# Nanobody mutations at the interface with ribosomal protein bS20

The target was the bacterial small ribosomal subunit protein bS20.

Target sequence: MPNIKSAIKRVNTTHTAEERNISQKNEMRTAVKRAHSALESNADNKADLLSFALKKVDKAAQRNLIHDNKAARIKSSLMTAAK

Starting nanobody, numbered sequentially: QLQLVESGGGLVQPGGSLRLSCEASGFIFRIDSAGWYRQAPGKQRELVAFILRNGNANYADSVKGRFTISRDNAKNTVYLQMNSLRPEDTAIYYCAADDEKRDSVPFYWGKGTPVTVSS

Backbone model:
């Protein structure tokens, strides 16, 4: 009986971490997509969106949500599009 | 309220150096990430360098090896060391930064500091 509450807490903690990781990965993907779209269309806010995407990619790599090599490729693609 | 103030611009000969500073002021504002953009006459604003809170830096290909972005978190300041300057580096240089307590766009922008590289 006493261990049931501890087991439920442990399961909920695991699901919350997985949900956070998925959400942070999706935030990074959305930021990258928006930055590429703004760069392609020469939008007025392209500088803000580029900077925000670079930040999200780097934070995703720091959190081990993507490998450093993938982060480098994404940032290289963004920087090439910004030319 | 929140202000980014660039300084260190000026007139310099080709091959020279300048150090730009961007100080963030505001009671609670702390720079999370920051970058330097530049805009030459008749051209669009372009990213020069970008730095995260942990010091990870990214550079445009045109400035790699010549420019170094750095930060001093205790002074809430971001720097751009510009070496081996060329006439094509002539532009108004803008600092952009976000607050660590806000995770959104737009970034805060300074008014810019002019840099002229000419004989």
């Amino acid at each position: 009986m006493p261990n049931i509450k501890s087991a439920i807490k442990r399961v909920n903690t695991t699901h919350t971490a997985e949900e956070r990781n998925i959400s942070q990965k999706n935030e990074m993907r959305t930021a990258v997509k928006r930055a590429h779209s703004a760069l392609e269309s020469n939008a007025d806010n392209k500088a803000d969106l580029l900077s925000f995407a670079l930040k999200k990619v780097d934070k995703a790599a720091q959190r081990n949500l993507i490998h450093d090599n993938k982060a480098a490729r994404i940032k290289s693609s963004l920087m090439t599009a910004a030319k | 309220q929140l202000q980014l103030v660039e300084s260190g611009g000026g007139l310099v000969q080709p091959g020279g150096s300048l150090r730009l500073s961007c100080e963030a002021s505001g009671f609670i504002f702390r720079i999370d990430s920051a970058g330097w953009y530049r805009q030459a006459p008749g051209k669009q604003r372009e990213l020069v360098a970008f730095i995260l809170r942990n010091g990870n830096a990214n550079y445009a290909d045109s400035v790699k090896g010549r420019f170094t972005i750095s930060r001093d978190n205790a002074k809430n300041t971001v720097y751009l060391q510009m070496n081996s300057l060329r006439p094509e580096d002539t532009a108004i240089y803008y600092c952009a930064a976000d607050d660590e307590k806000r995770d959104s766009v737009p970034f805060y922008w300074g008014k810019g500091t002019p840099v002229t590289v000419s004989s």

All structures and binding changes were computed for each mutant, and none was measured.

## F107M

Against the parent sequence, initially the starting nanobody, F107M was predicted to lose heavily on binding. In CDR3, F107 had rested against target S51 and F52. Methionine kept the backbone hydrogen bond to target D48 and lay against D48 and S51, but lost F52, suggesting that contact between the aromatic rings mattered. The mutation was discarded.

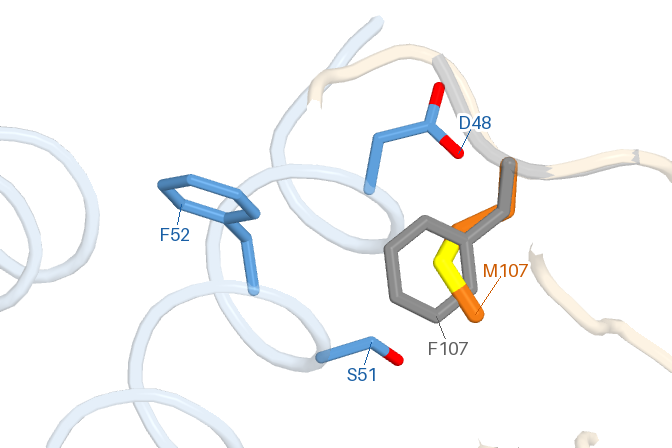
F107M beside target D48, S51 and F52, with the old side chain gray, the new one orange and target residues blue. Only one of the repeated predictions is pictured each time, with dashes for its possible hydrogen bonds; the text follows the consensus of the predictions, so the two can differ.

## F107E

Mutant F107E had far lower predicted affinity than the parent sequence and was dropped. It could not be placed reliably on the target. Glutamate removed the ring that met target S51 and F52, and its charge may also have been repelled by target D48.

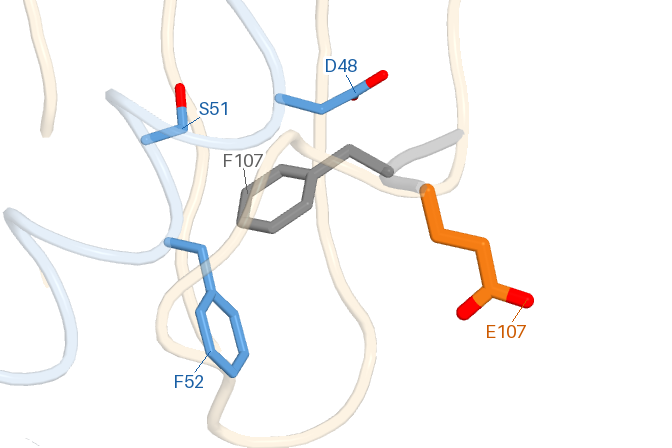
F107E laid onto the parent pose, with target D48, S51 and F52.

## S104I

The S104I mutant's predicted affinity decreased sharply, so serine was retained. S104 in CDR3 had only grazed target F52, yet the isoleucine mutant had no dependable binding mode. That marginal contact did not explain so large a loss.

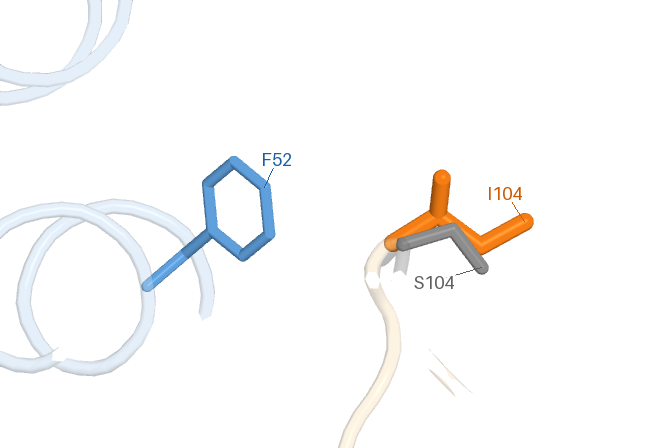
S104I beside target F52.

## P106S

When P106S was modeled, the complex was strongly destabilized and its geometry became uncertain. P106 in CDR3 had made only glancing contact with target D48. Because proline restricts the backbone, it may have held binder V105 and F107 in position. The mutation was not kept.

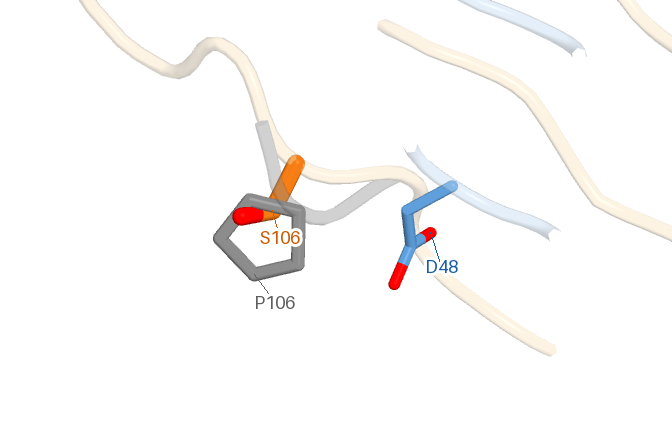
P106S superimposed on the parent pose, with target D48.

## P106T

Against the parent sequence, P106T lost by a wide margin in predicted binding, and proline again stayed. No reliable complex emerged. The failure of both serine and threonine pointed to a role for proline in loop shape beyond its light contact with target D48.

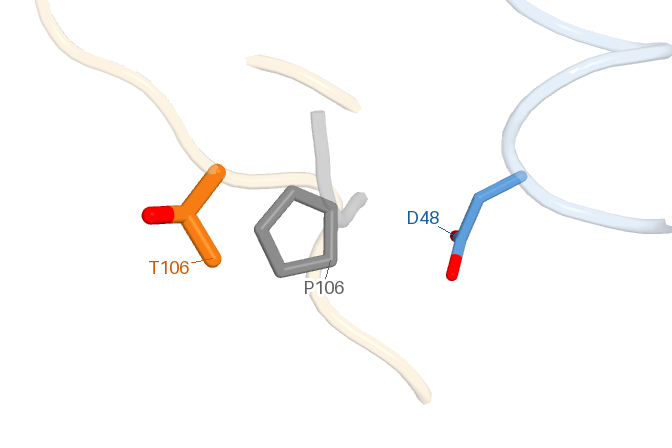
P106T laid onto the parent pose, with target D48.

## S33W

For mutant S33W, computed affinity was far lower than for the parent sequence, and it was rejected. The small CDR1 serine had sat against target K55, whereas the mutant had no trustworthy placement. The indole ring was probably too bulky for this space.

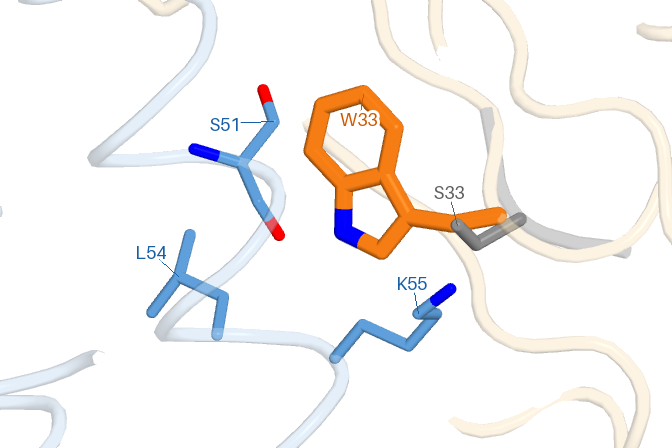
S33W overlaid on the parent pose, with target S51, L54 and K55.

## R102G

The R102G mutant's expected affinity decreased greatly, and arginine was kept. R102 in CDR3 had only skimmed target K55, which did not explain why the mutant lacked a reliable pose. Glycine may have made the loop too flexible.

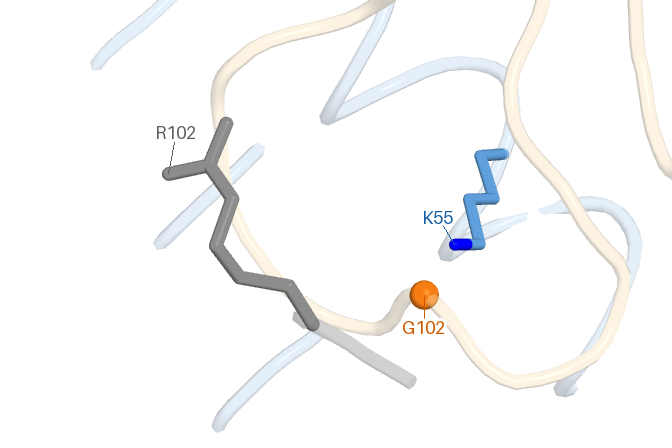
R102G beside target K55.

## S33G+F107L

Modeling S33G+F107L severely destabilized the complex, leaving no credible arrangement. Glycine removed the side chain next to target K55, while leucine replaced the ring that lay against target S51 and F52. Either could have loosened the packing, and neither was carried forward.

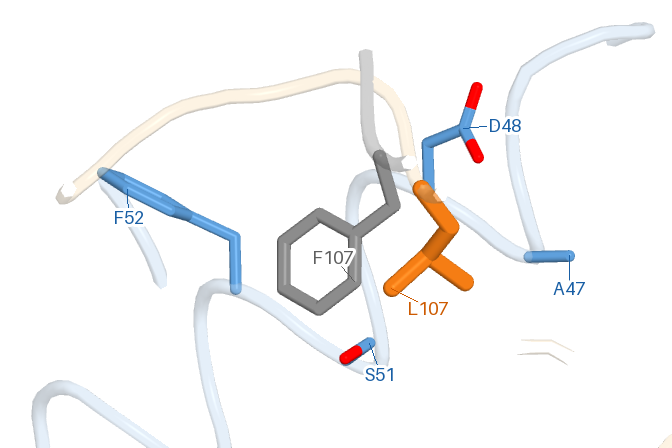
F107L with target A47, D48, S51 and F52.

## L52T

Against the parent sequence, L52T was predicted to win on binding. In CDR2, L52 had leaned against target K55 and D58. Threonine gave up K55 but stayed against D58 and formed a hydrogen bond to it. A small hydroxyl-bearing side chain probably suited this charged surface better than a hydrocarbon did. The L52T mutant became the parent sequence.

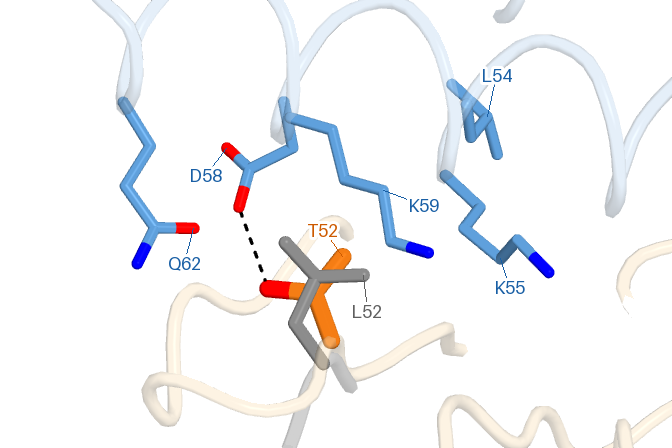
L52T with target L54, K55, D58, K59 and Q62.

## D32K

Mutant D32K had much lower predicted affinity than the new parent sequence and was set aside. D32 in CDR1 had formed salt bridges with target K55 and K59. The mutant could not be positioned with confidence, plausibly because reversing the charge turned attraction into repulsion.

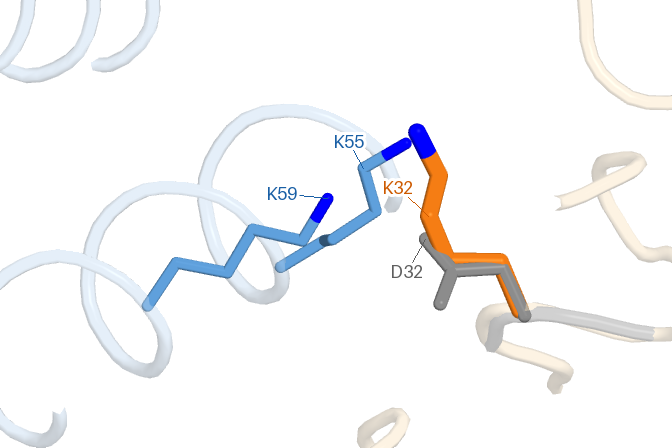
D32K laid onto the parent pose, with target K55 and K59.

## F50S

The F50S mutant's computed affinity decreased steeply, so phenylalanine remained. F50 in CDR2 had covered target S51, L54 and K55 along a helix. Serine gave no dependable complex and was probably too small and polar to replace that broad contact.

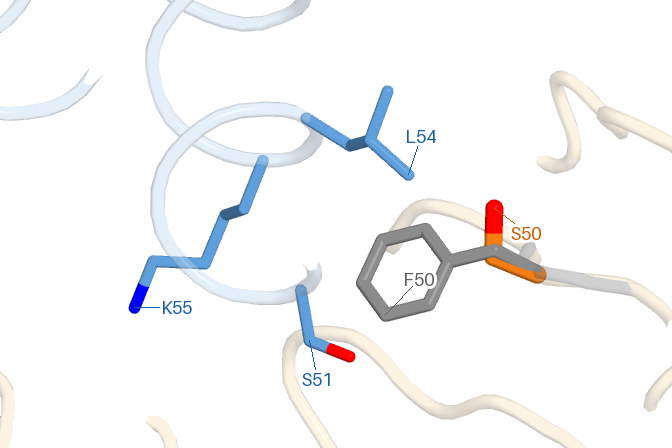
F50S superimposed on the parent pose, with target S51, L54 and K55.

## N56R+D103N

When N56R+D103N was modeled, the complex was greatly destabilized, with no clear binding mode. N56 in CDR2 had hydrogen-bonded to target D58. D103 in CDR3 had formed salt bridges with target K55 and K56, despite lying near the like-charged target E27. Neutralizing D103 may have cost more than it relieved, but the bulky arginine could also have been responsible. Both mutations were dropped.

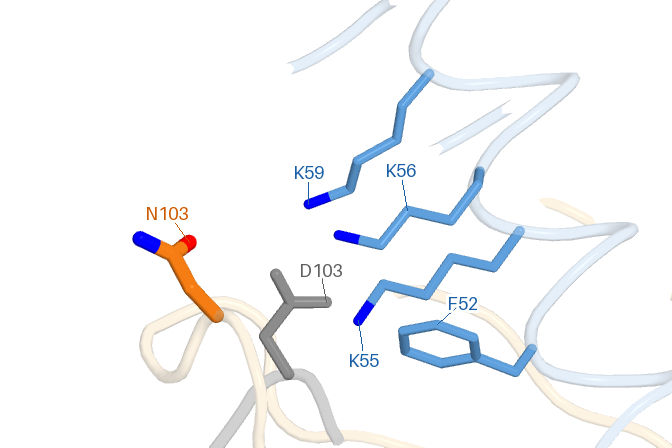
D103N with target F52, K55, K56 and K59.

## V105E

Against the parent sequence, V105E was expected to lose badly on binding and was discarded. V105 in CDR3 had nestled against target D48 and F52, whereas glutamate only brushed target K55. Binder F107 also lost target F52 and its backbone hydrogen bond to D48, and binder S33 lost target K55. A carboxylate beside D48 and an aromatic ring probably displaced the loop.

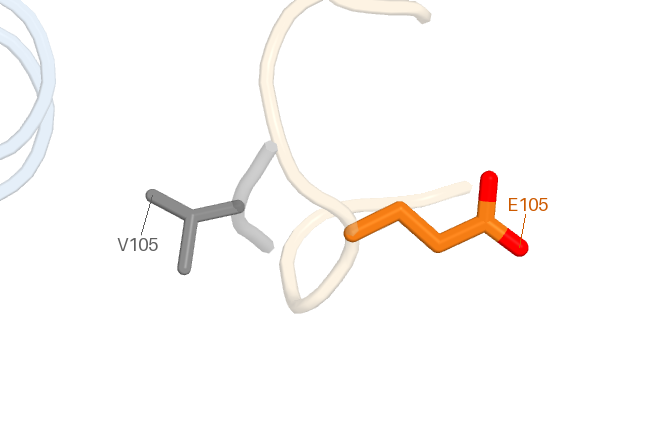
V105E with the parent binder laid onto the new pose and no target residue close enough to draw.

## N56S+V105E

Predicted affinity for mutant N56S+V105E was far lower than for the parent sequence. Serine lost the hydrogen bond to target D58 and scarcely reached target K75, while glutamate again only grazed target K55. Binder D103 exchanged its salt bridges with target K55 and K56 for one with R63, and binder F107 lost its backbone bond to target D48.

New contacts from binder N58 to target M79 and binder F107 to target K55 evidently did not compensate. Since V105E had been damaging alone, the effect of N56S remained unclear. Neither was kept.

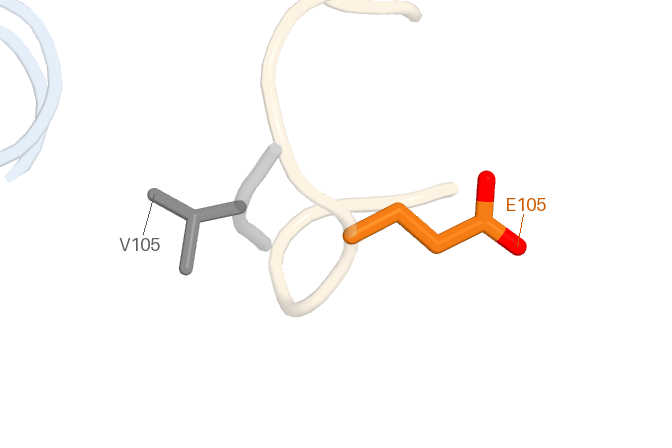
V105E in the double mutant, with the parent binder laid onto the new pose and no target residue near enough to draw.

## S33T+N54R

The S33T+N54R mutant's predicted affinity decreased sharply, and the pair was rejected. Binder S33 had contacted target K55, and N54 in CDR2 had hydrogen-bonded to target Q62. Both mutations added bulk, but no reliable structure was obtained, and this mutant could not separate their effects.

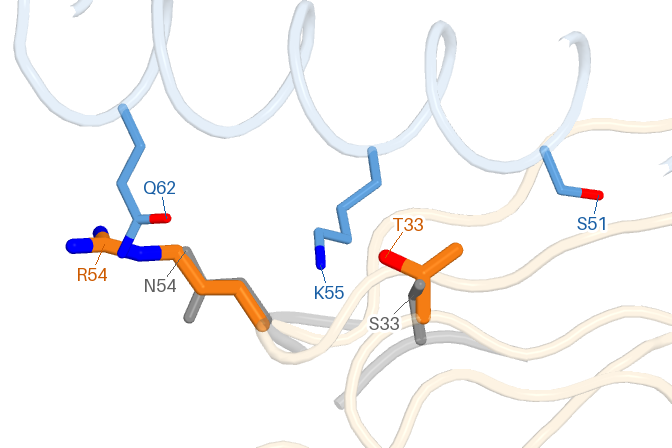
S33T+N54R overlaid on the parent pose, with target S51, K55 and Q62.

## R53S+N54R

When R53S+N54R was modeled, the complex was stabilized relative to the parent sequence, and both mutations were adopted. R53 in CDR2 had placed a positive charge near target K59, whereas serine hydrogen-bonded to that lysine. R54 traded the asparagine's hydrogen bond to target Q62 for packing against target D58 and Q62. Binder N58 also gained contact with target M79, and binder P106 settled against target D48.

Relief of charge repulsion plausibly contributed, although neither mutation was tested alone. The tolerance of R54 here suggested that the loss with S33T+N54R arose from T33 or from having adjacent arginines at binder positions 53 and 54.

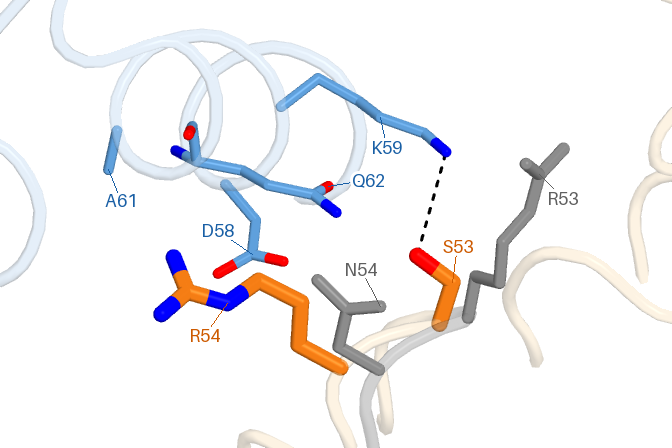
R53S+N54R with target D58, K59, A61 and Q62.

## L52T+R53S+N54R

The best design carried L52T+R53S+N54R. Its interface was modeled with confidence, and its predicted binding was far better than that of the starting nanobody.

Final sequence: QLQLVESGGGLVQPGGSLRLSCEASGFIFRIDSAGWYRQAPGKQRELVAFITSRGNANYADSVKGRFTISRDNAKNTVYLQMNSLRPEDTAIYYCAADDEKRDSVPFYWGKGTPVTVSS

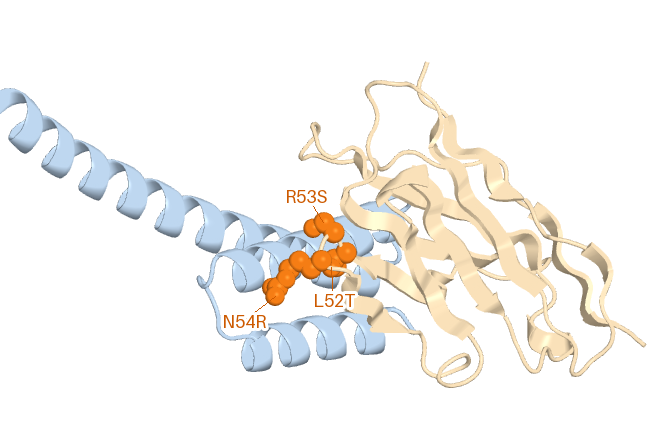
The whole final complex, with the target pale blue, the binder pale orange and the side chains of L52T+R53S+N54R as orange spheres.

The predictions favored a binder that met the helical target lysines K55, K56 and K59 with acidic side chains, supplied by D32, D98 and D103. They also favored nonpolar packing along target residues 48 to 55, with aromatic rings at binder positions 50 and 107 and valine at 105. Binder framework residues Y37, Q44, L47, D61 and W109 extended the interface but were not varied. The gains came in CDR2, where small hydroxyl-bearing residues at 52 and 53 hydrogen-bonded to target D58 and K59, accompanied by arginine at 54.

The predictions argued against positive charge at binder position 32, acidic residues at 105 or 107 near target D48, and a bulky replacement for S33. They also favored leaving R102, S104 and P106 of CDR3 intact, because the substitutions tried there were very costly even though these residues had made little direct contact.